A loop glutamate, flanked in the starting complex by two binder arginines, was the most distinctive residue of this site on the ribonuclease VapC from a Flavobacteriales bacterium. The starting design was a 94-residue minibinder. Every structure and binding outcome described here came from computation, and none from measurement.

Target: MNGERIVVDTSALVDYAKGVPEVAARIEGFEAHISIITEIEFLAWPGMSEERMPDAHAFLREFYSTGISDSIRDLAALLKRNHKLKLPDAIIAATARHLKAPLLTRDKGFNRIAEQVEVRLV

Starting design: GTEEKIKLLASEGNKRVFMYFVRIKRGKVTREYFIFFLLKKNSNGEWSVVRERVFKREITPDHEGDYFPITERLSKEAFAKLAKRLIKLAEEVN

Here is the predicted structure of the unmutated complex.
């Protein structure tokens, strides 16, 4: 049942969780991956109450989760150094590059690495 | 009262994504649900519903809540009726 592999960043994941239909249309039917960084940022999002935590964890379990391997660490360091990315963004971008998958995001700042990662703005 | 809406969000090859919206007003509390349905067409040309994702919010006079994903699902009976309707709609898109 898995389609094309994509990496979903924190901005896109948050709007998906809010039920934004345009974002949902870009995620449903894809093999959706998230970085451990995105999981942390999602769980730390300002609207994340204790009451929502069980539902938040259940939601996150429906995605393929990727930790920070040696390869991702090294690539993130390179991307951060060469393109002035904030550390979380560098790790997310490195994850997309490592998986050879497009990055779905609402953050236009990722356009600075479009030569390194296929960026899909939503 | 009760308000319902179905909308096609994506149509590509053997994939359809529908949104089902329902709003239920009971006294001063309004509950709204978005349900995203993923339909896939198999090698025999038959559509089926392969996934539902349910998002819910509550609205009261004092507070308009944000949508959030929940683990609650449609009853088996409600799902079966809606799936049949969605499959017909998926066939009609072509």
């Amino acid at each position: 049942m898995n389609g094309e592999r994509i990496v979903v960043d924190t901005s896109a994941l948050v709007d998906y969780a809010k039920g934004v239909p345009e974002v949902a249309a870009r995620i449903e039917g894809f093999e959706a991956h998230i970085s451990i960084i995105t999981e942390i940022e999602f769980l730390a999002w300002p609207g994340m109450s204790e009451e929502r935590m069980p539902d938040a964890h259940a939601f996150l379990r429906e995605f393929y989760s990727t930790g920070i391997s040696d390869s991702i660490r090294d690539l993130a360091a390179l991307l951060k150094r060469n393109h002035k990315l904030k550390l979380p963004d560098a790790i997310i971008a490195a994850t997309a590059r490592h998986l050879k998958a497009p990055l779905l995001t609402r953050d236009k700042g990722f356009n600075r690495i479009a030569e390194q990662v296929e960026v899909r703005l939503v | 009262g009760t308000e319902e809406k179905i909308k096609l969000l994506a149509s590509e090859g053997n994939k359809r994504v529908f949104m089902y919206f329902v709003r239920i007003k009971r006294g001063k509390v309004t509950r709204e649900y978005f349900i995203f349905f993923l339909l896939k067409k198999n090698s025999n040309g038959e559509w089926s519903v392969v996934r539902e994702r349910v998002f819910k919010r509550e609205i009261t006079p004092d507070h308009e809540g944000d949508y959030f994903p929940i683990t609650e699902r449609l009853s088996k009976e409600a799902f079966a009726k809606l799936a049949k309707r969605l499959i017909k709609l998926a066939e009609e898109v072509n």

That glutamate, Glu28, formed salt bridges with binder Arg51 and Arg53. The binder's strands covered the target from Tyr16 to Gly29, while a binder loop bearing Phe68 and Pro69 lay against the helical surface around Asp55 and Phe59. Each variant was made from the best design so far, called the reference, and compared with it.

The loop substitution Pro69→Leu left predicted binding unchanged. Leucine kept the proline's contacts with target Ala17 and Phe59, reached Asp55 and formed a backbone hydrogen bond with Ala17, which proline cannot donate. Neighboring binder Phe68 lost contact with target Phe42 and Asp55, possibly offsetting these gains. Proline was retained.

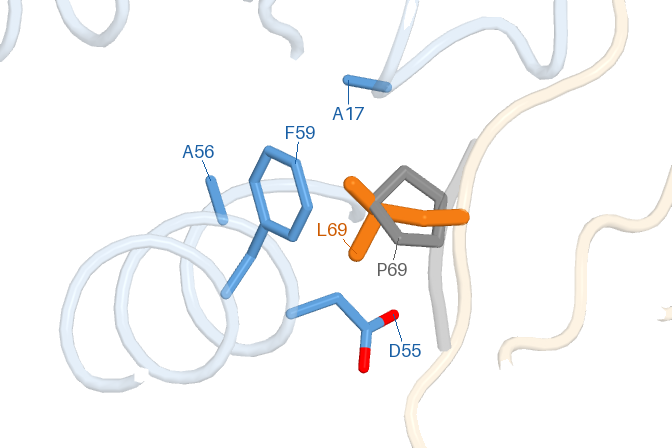
Pro69→Leu beside target Ala17, Asp55, Ala56 and Phe59, with the old side chain gray, the new one orange and target residues blue. Each close-up shows one of several predicted models, with close polar atoms joined by dashes; only those that persist from model to model count as bonds in the text.

Val17→Ala, on the binder's second strand, was expected to reduce affinity. Valine had rested against target Glu28, whereas alanine made no consistent contact, and binder Lys15 lost its hydrogen bond to the Glu28 backbone. A methyl group was probably too small to support this part of the interface, and valine stayed.

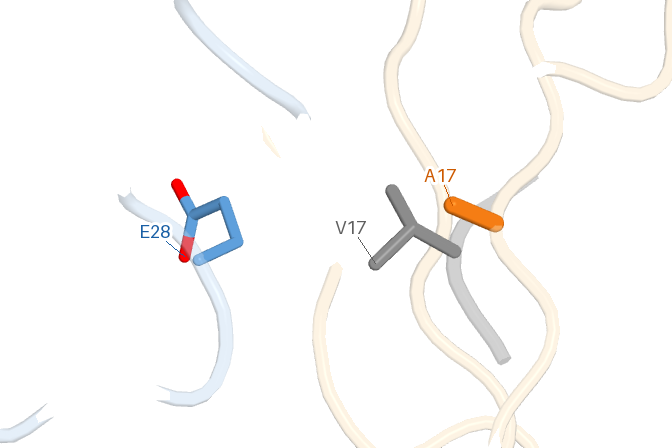
Val17→Ala beside target Glu28.

With Pro69→Trp, predicted binding improved. Tryptophan formed a backbone hydrogen bond with target Ala17 and spread over Asp55, Ala58, Phe59 and Glu62, where proline had touched only Ala17 and Phe59. Leucine had made the same hydrogen bond without benefit, so the broad indole ring was the likelier source of the gain. This variant became the reference.

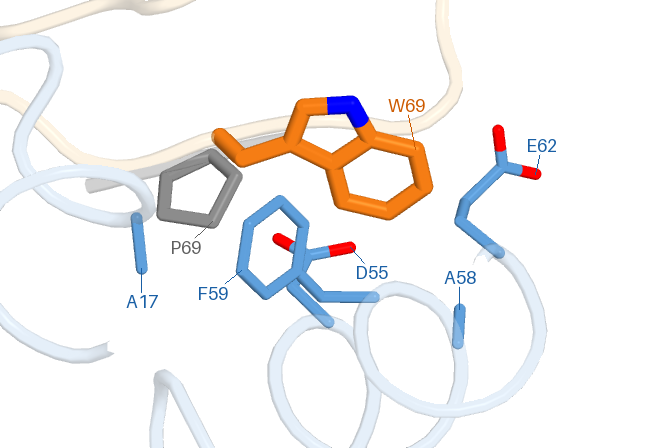
Pro69→Trp with target Ala17, Asp55, Ala58, Phe59 and Glu62.

Leu9→Met, on the first strand, came out behind in the prediction and was discarded. Methionine kept the contact with target Pro21 and added Ala25, but binder Lys15 lost its bond to the Glu28 backbone and binder Phe36 left Gly19. The longer, more flexible chain may have fitted less well than branched leucine and unsettled nearby contacts.

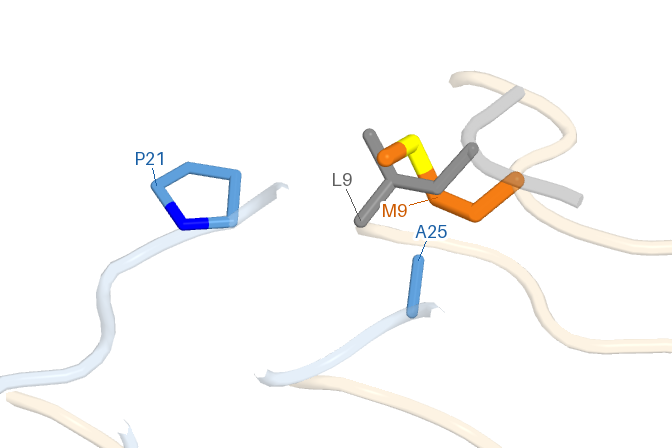
Leu9→Met next to target Pro21 and Ala25.

Tyr67→Phe made no appreciable difference to predicted binding. In the reference, this loop tyrosine only grazed target Ala17, Lys18 and Arg52, and phenylalanine did the same. The hydroxyl group appeared to contribute little, and the reference stood.

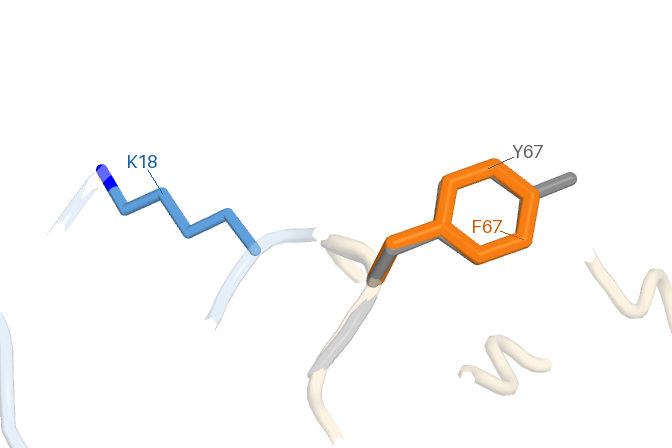
Tyr67→Phe near target Lys18.

The Phe55→Arg variant, altered on the fourth strand, was expected to be a much weaker binder. Phenylalanine had covered target Tyr16 through Gly19. Arginine kept much of that contact and added a hydrogen bond to Tyr16 and a salt bridge to Glu62. However, the binder shifted on the target, and the hydrogen bonds from binder Lys15 to Glu28 and binder Asp66 to Arg52 were lost. The flat aromatic ring probably seated the sheet in a way the new polar contacts could not, and it was kept.

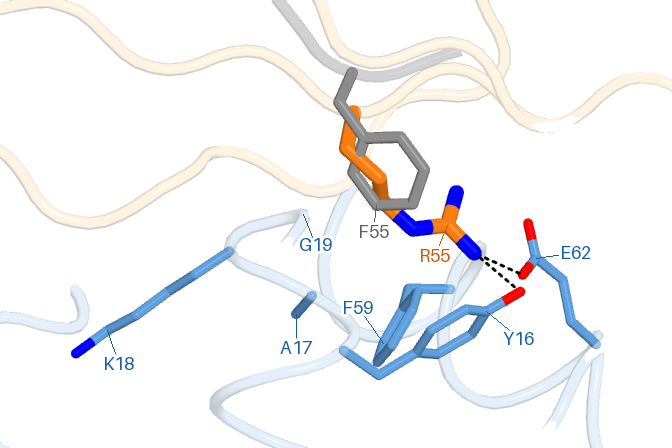
Phe55→Arg among target Tyr16, Ala17, Lys18, Gly19, Phe59 and Glu62.

Lys15→Arg, on the second strand, was computed to be favorable and was carried forward. Lysine had hydrogen-bonded to the backbone of target Glu28. Arginine bonded to the backbones of both Ala25 and Glu28 and also lay against Phe30. With the charge conserved, the advantage probably came from the guanidinium group, which can bridge carbonyls where a helix gives way to a loop.

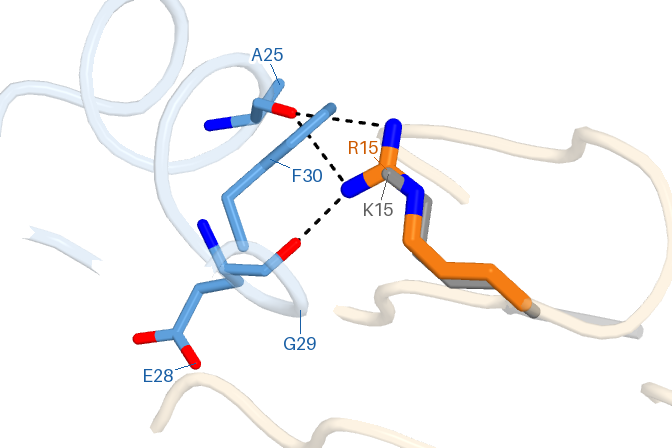
Lys15→Arg with target Ala25, Glu28, Gly29 and Phe30.

After Thr71→Arg, predicted binding was essentially the same. The loop threonine had only brushed target Asp55 and Ala58 in the reference. Arginine settled against Ala58 but brought its positive charge close to target Arg61, so added packing and repulsion may have cancelled. The substitution was not adopted.

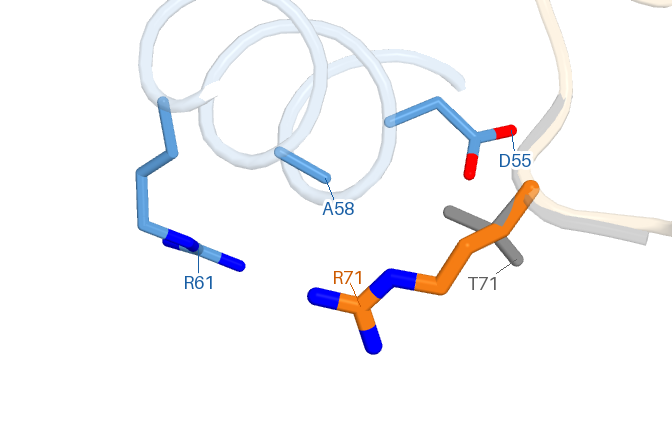
Thr71→Arg near target Asp55, Ala58 and Arg61.

The reversion Trp69→Pro reduced predicted binding. Proline again touched only target Ala17 and Phe59, giving up the backbone hydrogen bond and the coverage of Asp55, Ala58 and Glu62. The benefit of tryptophan thus held with binder Arg15 present, and both remained in the reference.

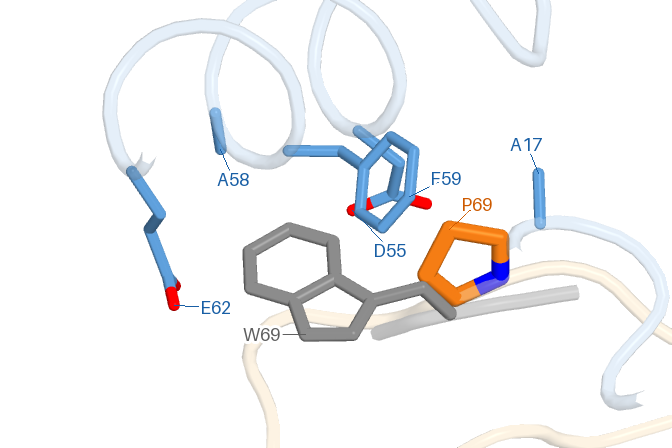
Trp69→Pro with target Ala17, Asp55, Ala58, Phe59 and Glu62.

Val17→Arg came out far behind in the prediction and was dropped. Where valine had simply leaned on target Glu28, arginine formed a salt bridge with it, bonded to its backbone and touched Ala25. Binder Arg15, however, lost its hydrogen bonds to Ala25 and Glu28, and binder Leu9 left Pro21. The two arginines probably competed for the same site. Together with the alanine result, this suggested a need for a medium-sized nonpolar side chain.

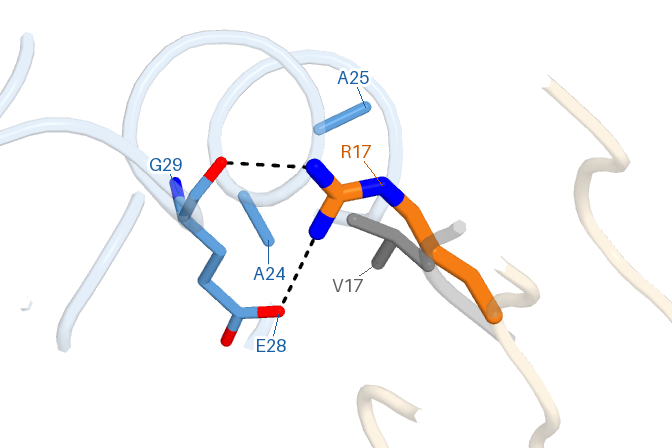
Val17→Arg beside target Ala24, Ala25, Glu28 and Gly29.

Phe68→Tyr was expected to reduce affinity sharply. The loop phenylalanine had nestled among target Ala17, Met48, Arg52, Asp55 and Ala56, but tyrosine retained only Arg52. The backbone hydrogen bond from binder Asp66 to Arg52 also disappeared. The pocket apparently lacked room or a polar partner for the hydroxyl group, and phenylalanine was retained.

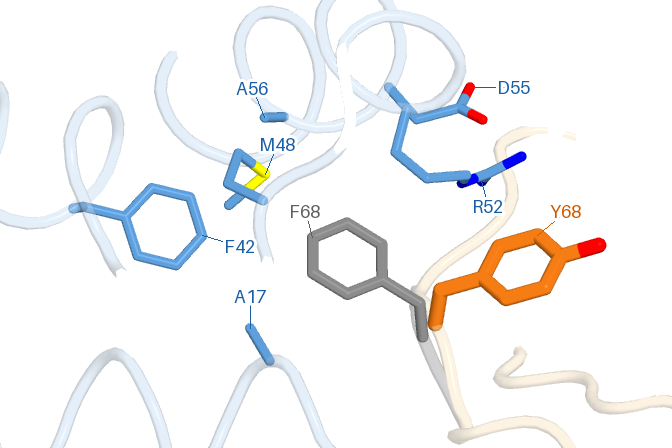
Phe68→Tyr among target Ala17, Phe42, Met48, Arg52, Asp55 and Ala56.

For Leu9→Glu, the computed effect was unfavorable. Leucine had sat against target Pro21, while glutamate made only glancing contact with Pro21 and Ala25, and binder Met19 also lost Pro21. A carboxylate was probably a poor match for this small nonpolar patch, so leucine stayed.

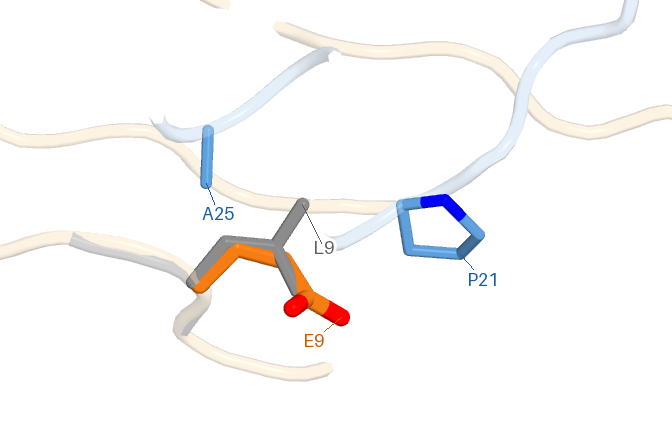
Leu9→Glu next to target Pro21 and Ala25.

Phe34→Lys, on the third strand, was expected to enhance affinity. Phenylalanine had scarcely reached target Gly19, whereas lysine donated a hydrogen bond to its backbone. A flexible chain ending in an amino group probably suited the exposed carbonyl better than a little-used aromatic ring. The substitution joined Arg15 and Trp69 in the reference.

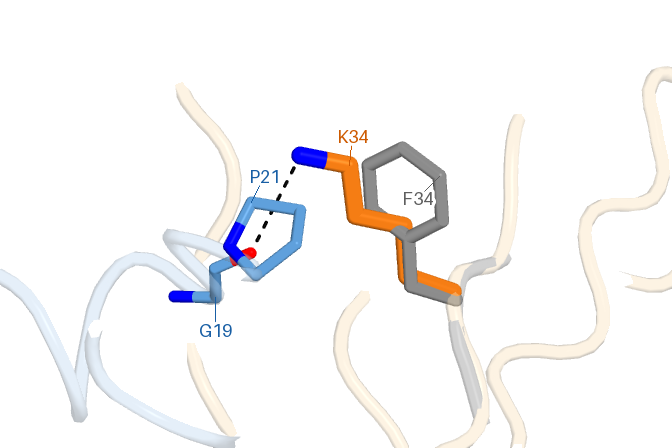
Phe34→Lys near target Gly19 and Pro21.

Leu9→Asp greatly reduced predicted binding and was set aside. Like glutamate, aspartate hardly touched target Pro21 or Ala25, and binder Met19 again lost Pro21. Binder Arg15 also left Phe30. Aspartate holds its charge on a shorter chain, which may explain the larger penalty. The three replacements together pointed to a preference for both the shape and the hydrophobicity of leucine.

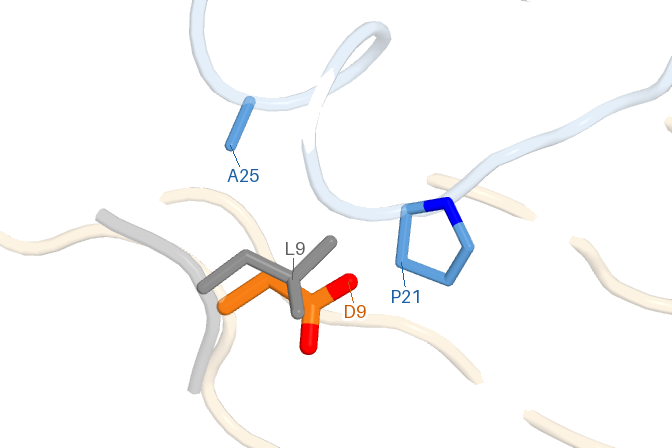
Leu9→Asp next to target Pro21 and Ala25.

The third-strand substitution Phe36→Ile came out level in the prediction. Phenylalanine had contacted target Gly19, Pro21 and Ala24, while isoleucine kept Ala24 and touched Glu28 instead of the others. The position seemed to accept either hydrophobic shape, and phenylalanine remained in the reference.

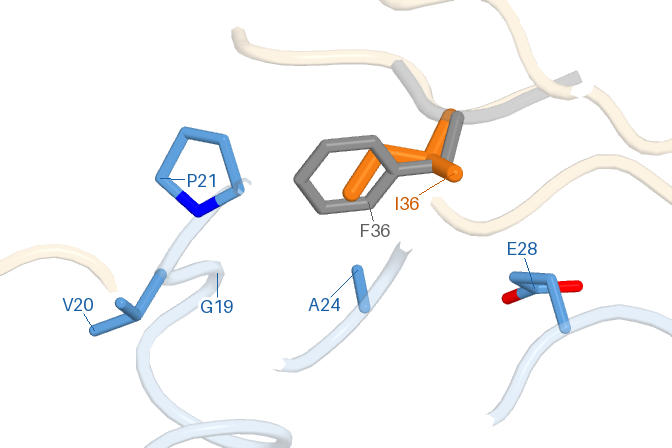
Phe36→Ile with target Gly19, Val20, Pro21, Ala24 and Glu28.

Predicted binding was unchanged by Asp66→Glu. This loop residue gave up its backbone hydrogen bond to target Arg52, and the longer side chain formed a salt bridge with Lys18. One polar interaction apparently compensated for the other, and aspartate was kept.

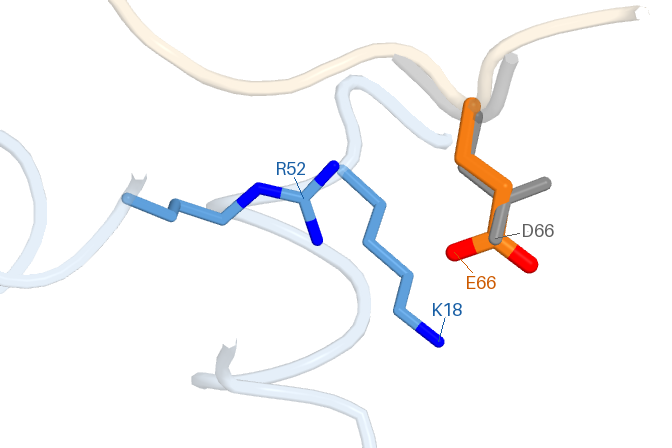
Asp66→Glu with target Lys18 and Arg52.

The best design overall carried Lys15→Arg, Phe34→Lys and Pro69→Trp. It was expected to be a much stronger binder than the starting design, and its interface was predicted with confidence.

Final design: GTEEKIKLLASEGNRRVFMYFVRIKRGKVTREYKIFFLLKKNSNGEWSVVRERVFKREITPDHEGDYFWITERLSKEAFAKLAKRLIKLAEEVN

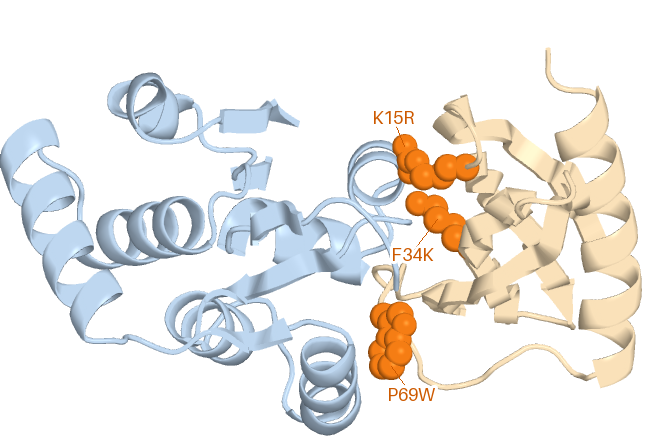
The final complex, with the target pale blue, the binder pale orange and the side chains that differ from the start shown as orange spheres.

Overall, the predictions favored well-fitted hydrophobic side chains accompanied by hydrogen bonds to the target's backbone. In the binder loop, they favored phenylalanine at position 68 in the pocket by target Met48 and Ala56, and tryptophan at 69 across the helix bearing Phe59. On the strands, they favored binder Phe55 over target Tyr16 to Gly19, Leu9 against Pro21 and Val17 against Glu28. Long basic side chains were preferred at binder positions 15 and 34, with arginine reaching the backbone of target Ala25 and Glu28 and lysine that of Gly19. Binder Arg51 and Arg53 supplied salt bridges to Glu28 but were never varied, and positions 36, 66, 67 and 71 tolerated the substitutions tried.

The predictions disfavored tyrosine at binder position 68, a return to proline at 69, methionine or an acidic residue at 9, alanine at 17, and arginine at 17 or 55. Those two arginines each gained a salt bridge, yet predicted binding fell steeply, which argued against adding a charge pair at the expense of established packing and backbone hydrogen bonds.